# Mutating an antibody Fv against a Clostridioides helix-turn-helix domain

The starting design was an antibody Fv whose heavy chain (HC) and light chain (LC) were both modelled in contact with a helix-turn-helix domain from Clostridioides. All structures and effects on binding described here were computed, not measured. Residues are numbered sequentially along each chain, without an antibody numbering scheme, and those lacking an HC or LC label belong to the target.

Target sequence: MKLSKLKELREQKGYTQQTLSTKMGMSIRAYAYKENGQRDFTVEELEQILYYLDINANELLEPHRKID

Starting design: VH: QVQLQESGPGLVAPSQSLSITCTVSGFQVHLQPINWVRQPPGKGLEWLGMIGLFGSANYNSALKSRLSISKDNSKSQVFLKMNSLHTDDTARYYCARLGPSSDRYWGQGTTLTVSS VL: DIVLTQSPASLSASVGETVTITCRASGNLNGDLAWYQQKQGKSPQLLVYYSSNLSDGVPSRFSGSGSGTQYSLKINSLQPDDFGSYYCQHLNFYIQTFGGGTKLEIK

Predicted starting complex, target first:
Amino acid sequence: MKLSKLKELREQKGYTQQTLSTKMGMSIRAYAYKENGQRDFTVEELEQILYYLDINANELLEPHRKID
Amino acid sequence: QVQLQESGPGLVAPSQSLSITCTVSGFQVHLQPINWVRQPPGKGLEWLGMIGLFGSANYNSALKSRLSISKDNSKSQVFLKMNSLHTDDTARYYCARLGPSSDRYWGQGTTLTVSS
Amino acid sequence: DIVLTQSPASLSASVGETVTITCRASGNLNGDLAWYQQKQGKSPQLLVYYSSNLSDGVPSRFSGSGSGTQYSLKINSLQPDDFGSYYCQHLNFYIQTFGGGTKLEIK
Repeated sequence: MKLSKLKELREQKGYTQQTLSTKMGMSIRAYAYKENGQRDFTVEELEQILYYLDINANELLEPHRKID
Repeated sequence: QVQLQESGPGLVAPSQSLSITCTVSGFQVHLQPINWVRQPPGKGLEWLGMIGLFGSANYNSALKSRLSISKDNSKSQVFLKMNSLHTDDTARYYCARLGPSSDRYWGQGTTLTVSS
Repeated sequence: DIVLTQSPASLSASVGETVTITCRASGNLNGDLAWYQQKQGKSPQLLVYYSSNLSDGVPSRFSGSGSGTQYSLKINSLQPDDFGSYYCQHLNFYIQTFGGGTKLEIK
């Protein structure tokens, strides 16, 4: 997941971490940890982010990396 | 443009199963949750369920034992199946994209009549 | 589960009147409440989202308000085109909930 892009899109849509975490049923501390890269978002949490921010998954998902 | 169109059998006997197909076009959004909603004649809207981006489904708890929602992303189709039909299942059935923002899309709906 | 109780169930009013339709929730919605208009034989059309934001193309005589568990749709200066059914909807990622509807008839 492109975490810097997530932050950009959240801010562009006018959402604070508090507002989005509340909609997701997540504490702001837990959300901040994940947006900062300290923990991974689950698949369900990704779906909630896409839903509440009303964005396509392609804007946040990293392309397949070439390196094996 | 995003478009949704429902296709179903029209008339079905009681105790049989319903299968309705929702065909989506305008593929800017290939990972979208799709909802099913029905409306009996002269009555209100009733949410049936939804299928998420990765294929997980949630259902109206009162109907869950009879409902199955699945999809085929390669065909841009979402499927509603409902078993053990009763005459009370007579309604217009919609597929819809129900977002939190202003970008919401409904199909025209397809009418199902359950009658002996 | 959130239950939405909409009132009144039906309403008759004259052109030019102002009416208010209410939606009461069994729990806090945090402003995640939408209003739809449905004309007979048509799909629902979005009027208001996030409790108070007008959807594009909706006349300014419509307004939404409310917070917490109580929300309202107000229609100023009713026009003949405004009759039909109105539904509130709560937006939840897991479950979508509709109010029971309000039928507005122009007298």

The Fv sat mainly on the helical stretch from Val43 to Tyr52. CDR-H2 met Val43, Leu46 and Glu47, while CDR-L3 lay along Glu44, Glu47, Gln48, Tyr51 and Tyr52. CDR-H3 shared those tyrosines and extended to Asp54 in the following loop. CDR-L1 and CDR-L2 reached Lys23 and Tyr15, respectively. Each variant was built on, and compared with, the best design so far, called the current lead.

## HC F54S/L98F

HC Phe54 rested against Val43, Leu46 and Glu47, with a backbone hydrogen bond to Glu47, whereas HC Leu98 only grazed Tyr51. Changing them to serine and phenylalanine was expected to reduce affinity. The variant could not be placed reliably on the target. Serine may have left a hydrophobic patch uncovered, but the paired mutations cannot be judged separately.

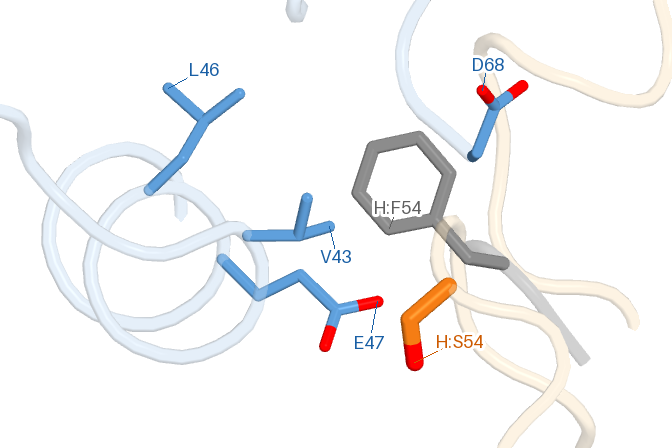
HC F54S near Val43, Leu46 and Glu47, with the old side chain in gray, the new one in orange and target residues in blue. These views use one predicted model apiece and draw its polar contacts as dashes; the discussion ignores those that don't recur across predictions.

## LC N92P

LC Asn92, in CDR-L3, lightly brushed Tyr51 and Tyr52. Proline here was expected to leave affinity about the same, and it was not kept. Its contacts were equally faint, although LC Leu91 gained a backbone hydrogen bond to Tyr51. The loop apparently tolerated a more rigid residue.

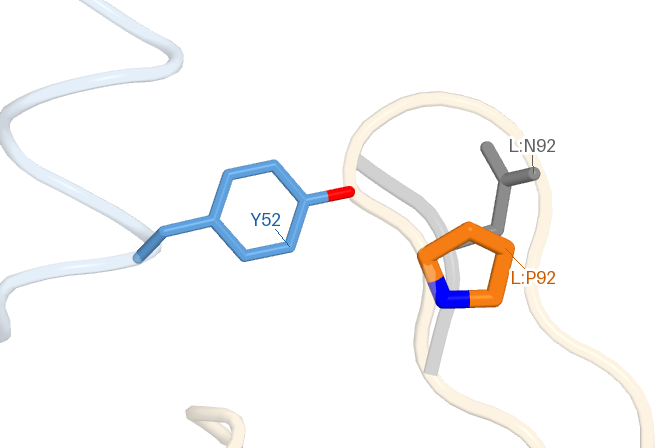
LC N92P beside Tyr52.

## HC F54L

This variant changed only HC Phe54, the ring against Val43, Leu46 and Glu47. Leucine was expected to hurt binding, and no dependable binding mode emerged. Hydrophobicity alone therefore seemed insufficient, and the patch may need the reach and flat face of a ring.

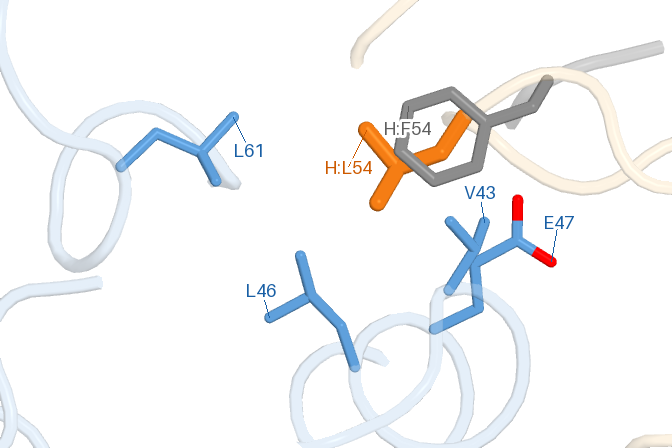
HC F54L with Val43, Leu46, Glu47 and Leu61.

## HC F54G and LC F93S

Glycine at HC Phe54 was combined with serine at LC Phe93, which lay against Glu47, Gln48, Tyr51 and Tyr52 and made a backbone hydrogen bond to Tyr52. A large reduction in affinity was expected, and the complex could not be modelled with confidence. Losing both rings probably removed much of the buried surface.

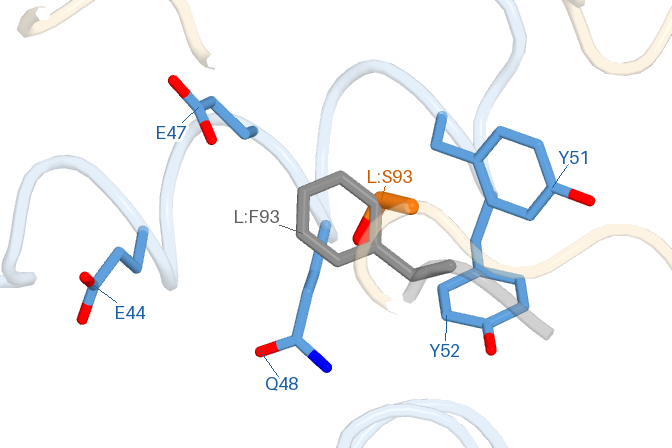
LC F93S with Glu44, Glu47, Gln48, Tyr51 and Tyr52.

## HC G52N and LC F93L

HC Gly52, at the fringe of Glu47, became asparagine, while leucine replaced LC Phe93 beside Tyr51 and Tyr52. Together they were expected to hurt binding severely. The Fv's placement became uncertain, so either crowding near Glu47 or lost aromatic contact could have been responsible.

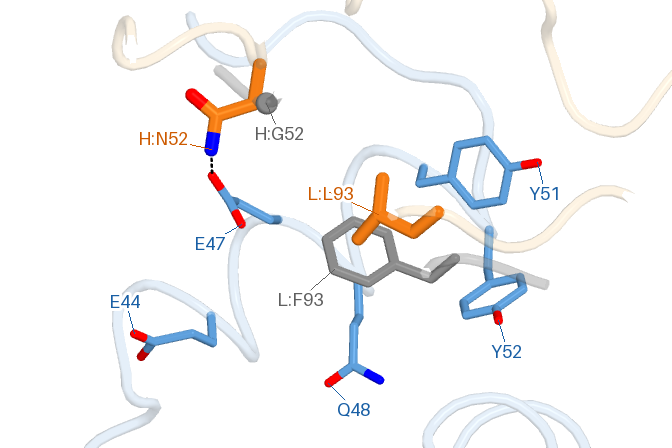
LC F93L and HC G52N around Glu47, Gln48, Tyr51 and Tyr52.

## HC S101T

HC Ser101, in CDR-H3, touched Asp54 and hydrogen-bonded to it. Threonine was expected to enhance affinity greatly, and this variant became the current lead. It kept those interactions and added a backbone hydrogen bond to Asp54. Elsewhere, HC Gln32 bonded to Asn56, and LC Tyr50 met Lys23 and bonded to the Tyr52 backbone. The branched side chain may have steadied the loop while preserving a hydroxyl for the carboxylate.

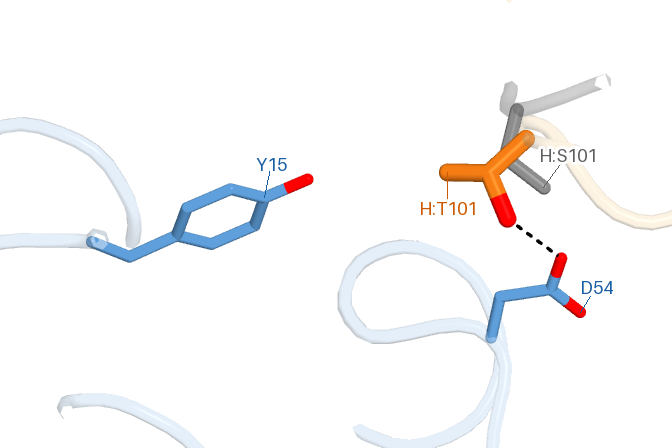
HC S101T with Tyr15 and Asp54.

## HC P100V

In the current lead, HC Pro100 nestled against Tyr51, Tyr52 and Asp54. Substituting valine was expected to reduce affinity. Valine retained the tyrosines but lost Asp54, and HC Asp103 came close to that similarly charged residue. LC Tyr50 and LC Gln96 gained hydrogen bonds but gave up packing. Proline's ring probably held CDR-H3 in a suitable shape.

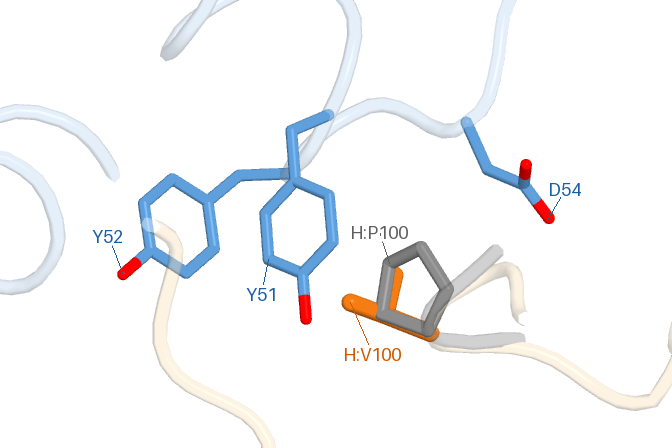
HC P100V against Tyr51, Tyr52 and Asp54.

## LC N30G/F93R

LC Asn30, which skimmed Thr22, became glycine, and LC Phe93, beside Glu47, Gln48 and the tyrosines, became arginine. The pair was expected to hurt binding badly, and no trustworthy complex was obtained. Despite the nearby glutamates, a flexible cation may have been a poor substitute for the ring, though glycine could also have contributed.

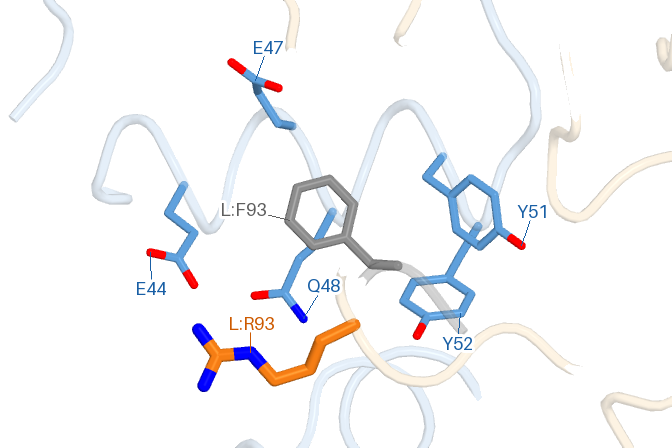
LC F93R, with the variant laid onto the earlier design's pose, near Glu44, Glu47, Gln48, Tyr51 and Tyr52.

## LC Y50D

LC Tyr50, in CDR-L2, leaned on Lys23 and hydrogen-bonded to the Tyr52 backbone. With aspartate there, affinity was expected to fall sharply. The new residue did form a salt bridge with Lys23, but HC Thr101 lost its packing against Asp54, and HC Asp103 approached Asp54. An added charge pair apparently could not replace tyrosine's bulk and reach.

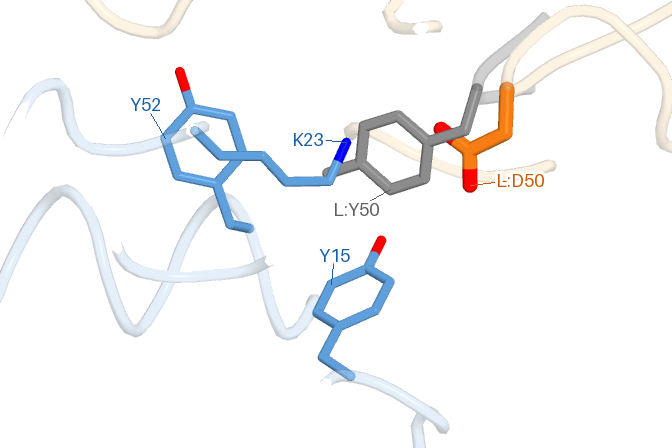
LC Y50D with Tyr15, Lys23 and Tyr52.

## HC L53K/F54R

HC Leu53 contacted Leu50 and Ala57, HC Phe54 contacted Val43 and Glu47, and both made backbone hydrogen bonds to Glu47. Lysine and arginine at these positions were expected to reduce affinity greatly. The modelling gave no convincing arrangement of the partners. Although Glu47 is acidic, its surroundings are hydrophobic and probably suited the charged pair poorly.

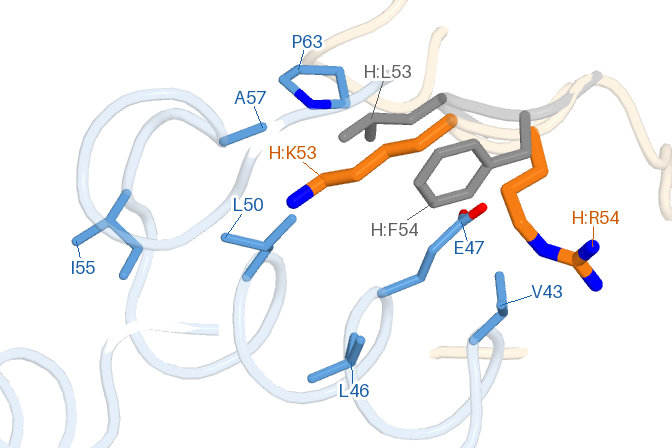
HC L53K/F54R, with the variant laid onto the earlier design's pose, near Val43, Leu46, Glu47, Leu50 and Ala57.

## LC Q96N

LC Gln96, in CDR-L3, lay against Tyr51. Shortening it to asparagine was expected to hurt binding substantially. Asparagine held no lasting contact with the target, the side-chain hold of HC Thr101 on Asp54 loosened, and HC Gln32 lost its bond to Asn56. Glutamine's extra length seemed to support the seating of both chains.

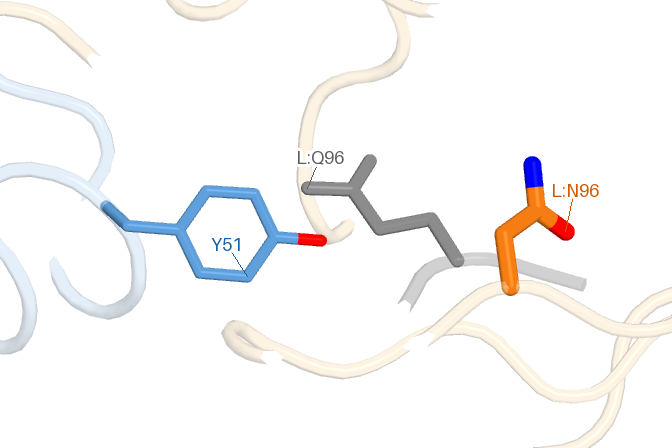
LC Q96N beside Tyr51.

## HC T101N and LC L91G

HC Thr101, packed against and hydrogen-bonded to Asp54, became asparagine, and LC Leu91, marginally touching Tyr51 and Tyr52, became glycine. Lower affinity was expected from the combination. Asparagine scarcely reached Asp54, glycine made no stable contact, and HC Gln32 switched from Asn56 to Asp54. The weakened hold of CDR-H3 is a plausible cause, although glycine may also have loosened CDR-L3.

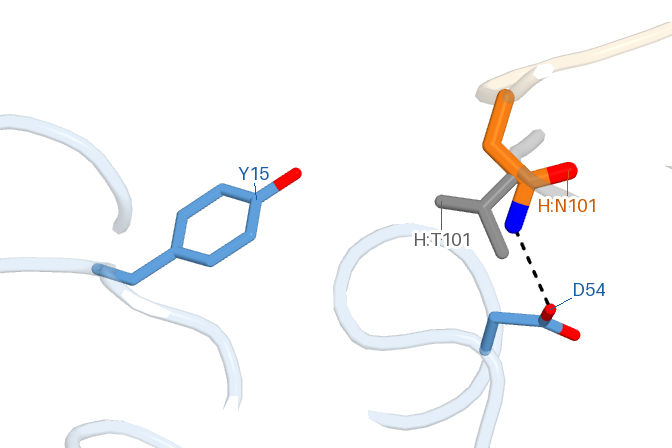
HC T101N with Tyr15 and Asp54.

## HC Q32L

HC Gln32, in CDR-H1, hydrogen-bonded to Asn56. Its replacement by leucine was expected to reduce affinity markedly. Leucine still touched Asn56 but could not bond with its amide, suggesting that this position needed a polar partner for the target loop.

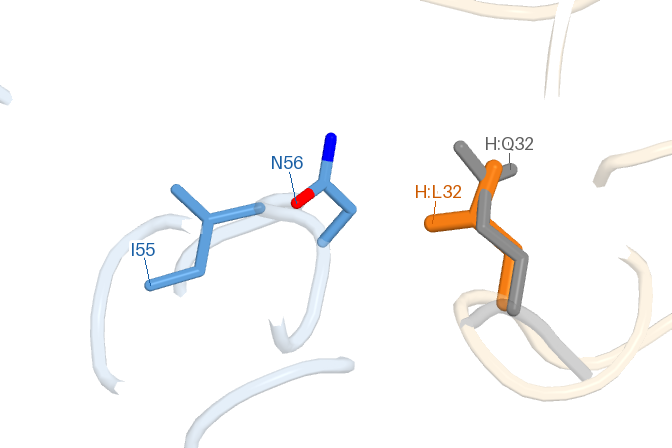
HC Q32L beside Ile55 and Asn56.

## LC D32S

LC Asp32, in CDR-L1, formed a salt bridge with Lys23. A change to serine was expected to do considerable harm to binding. Serine hardly met the lysine, and hydrogen bonds from HC Phe54, LC Tyr50 and LC Asn92 disappeared, though LC Gln96 gained one. The salt bridge probably helped to orient the whole Fv.

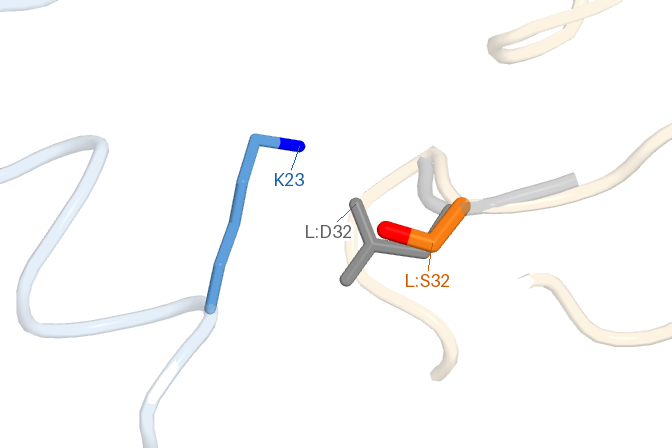
LC D32S facing Lys23.

## HC L53V

HC Leu53 sat against Leu50 and Ala57, its backbone bonded to Glu47. Valine was expected to help binding and was carried forward in the current lead. It preserved these contacts, while HC Phe54 gained Leu50 and Leu61 and HC Leu31 reached Asn56. LC Tyr50 lost its bond to Tyr52. The smaller side chain may have let the neighbouring ring settle further into the hydrophobic patch.

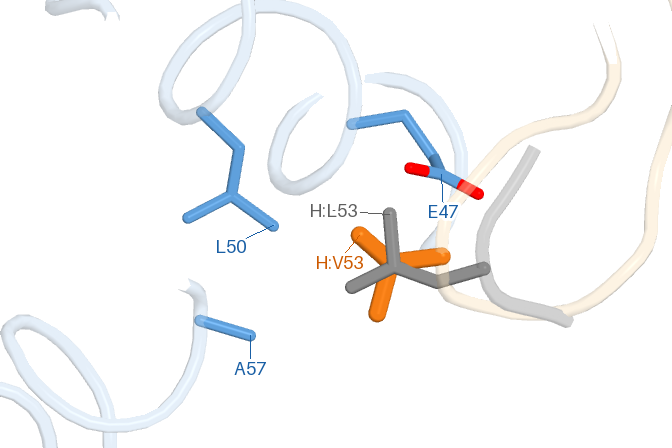
HC L53V with Glu47, Leu50 and Ala57.

## LC Y94H

LC Tyr94 rested on Glu44 and hydrogen-bonded to it. Little change in affinity was expected with histidine, so the current lead stood. Histidine kept the bond without the packing, suggesting that the polar interaction mattered more than ring size.

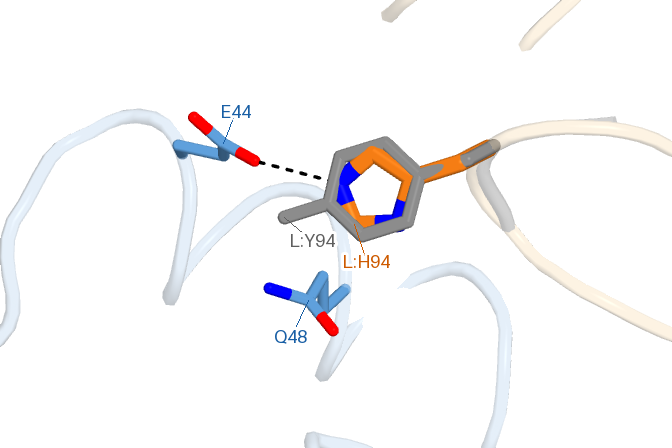
LC Y94H near Glu44 and Gln48.

## HC G52A and LC N30L

HC Gly52 and LC Asn30 had only glancing contact with Glu47 and Thr22, respectively. Alanine and leucine in their places were expected to enhance affinity, and both entered the current lead. HC Ala52 pressed against Glu47, and LC Leu30 covered Thr22 and Lys23. HC Gly55 and HC Ser56 gained hydrogen bonds to Glu47 as HC Val53 lost its own, and LC Tyr50 left Lys23. Each mutation plausibly filled spare space, but neither was tested alone.

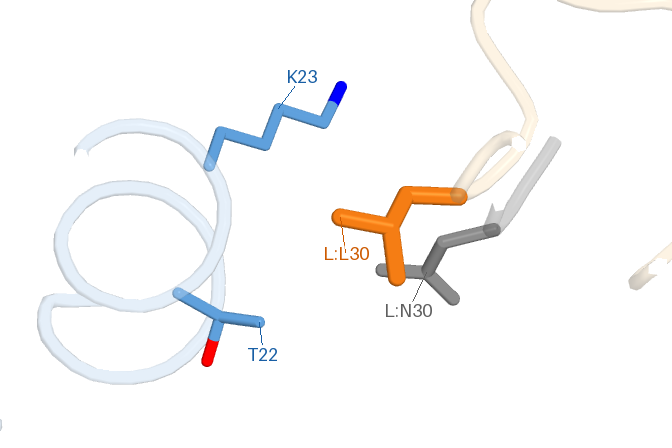
LC N30L against Thr22 and Lys23.

## HC S56T

HC Ser56 bonded to Glu47 through both backbone and side chain. Threonine was expected neither to help nor to hurt appreciably, and serine was retained. The same bonds persisted, so the added methyl group appeared to contribute little.

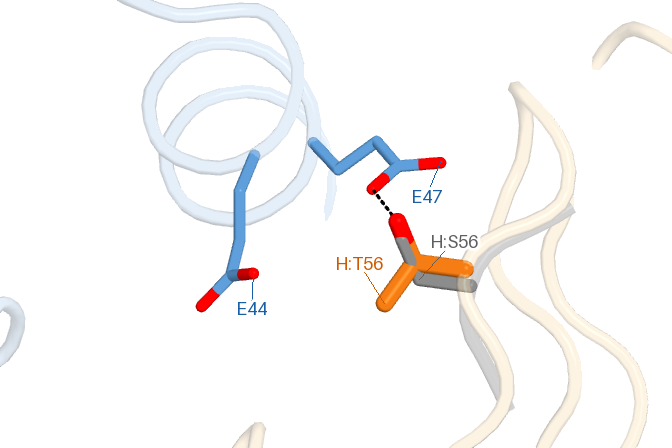
HC S56T near Glu44 and Glu47.

## The final design and the target's preferences

The best design overall carried HC G52A/L53V/S101T and LC N30L. Its interface was modelled with confidence, and it was expected to bind far better than the starting design.

Final design: VH: QVQLQESGPGLVAPSQSLSITCTVSGFQVHLQPINWVRQPPGKGLEWLGMIAVFGSANYNSALKSRLSISKDNSKSQVFLKMNSLHTDDTARYYCARLGPTSDRYWGQGTTLTVSS VL: DIVLTQSPASLSASVGETVTITCRASGNLLGDLAWYQQKQGKSPQLLVYYSSNLSDGVPSRFSGSGSGTQYSLKINSLQPDDFGSYYCQHLNFYIQTFGGGTKLEIK

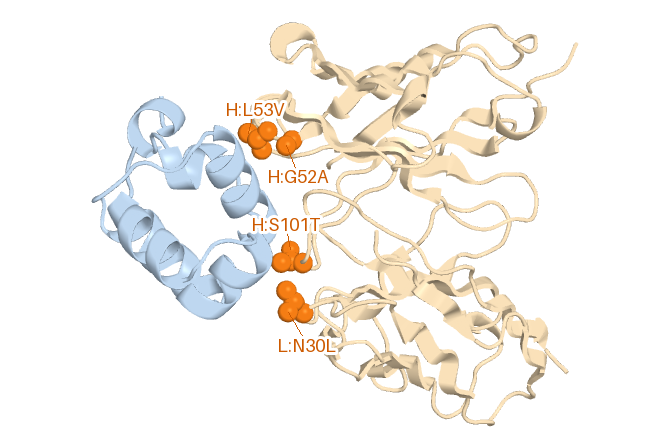
The final complex, with the target in pale blue, the binder in pale orange and side chains that differ from the start as orange spheres.

The predictions favored aromatic cover of the target's central helix: HC Phe54 over Val43, Glu47, Leu50 and Leu61, and LC Phe93 beside Tyr51 and Tyr52, though the latter was never changed alone. Compact HC Val53 suited Leu50, and rigid HC Pro100 and long LC Gln96 suited Tyr51. HC Ala52 and LC Leu30 were favored as a pair.

Polar target residues were best served by matched partners: HC Thr101 for Asp54, HC Gln32 for Asn56, LC Asp32 for Lys23, and the CDR-H2 backbone with a hydroxyl at HC position 56 for Glu47. LC Tyr50 was preferred near Tyr15 and Lys23, while either tyrosine or histidine at LC position 94 served Glu44.

The predictions argued against shrinking the aromatic residues, replacing them with charges, or removing the partners of Lys23 and Asn56. They also suggested keeping HC Asp103 away from Asp54, since those like charges approached each other in several variants expected to bind less well.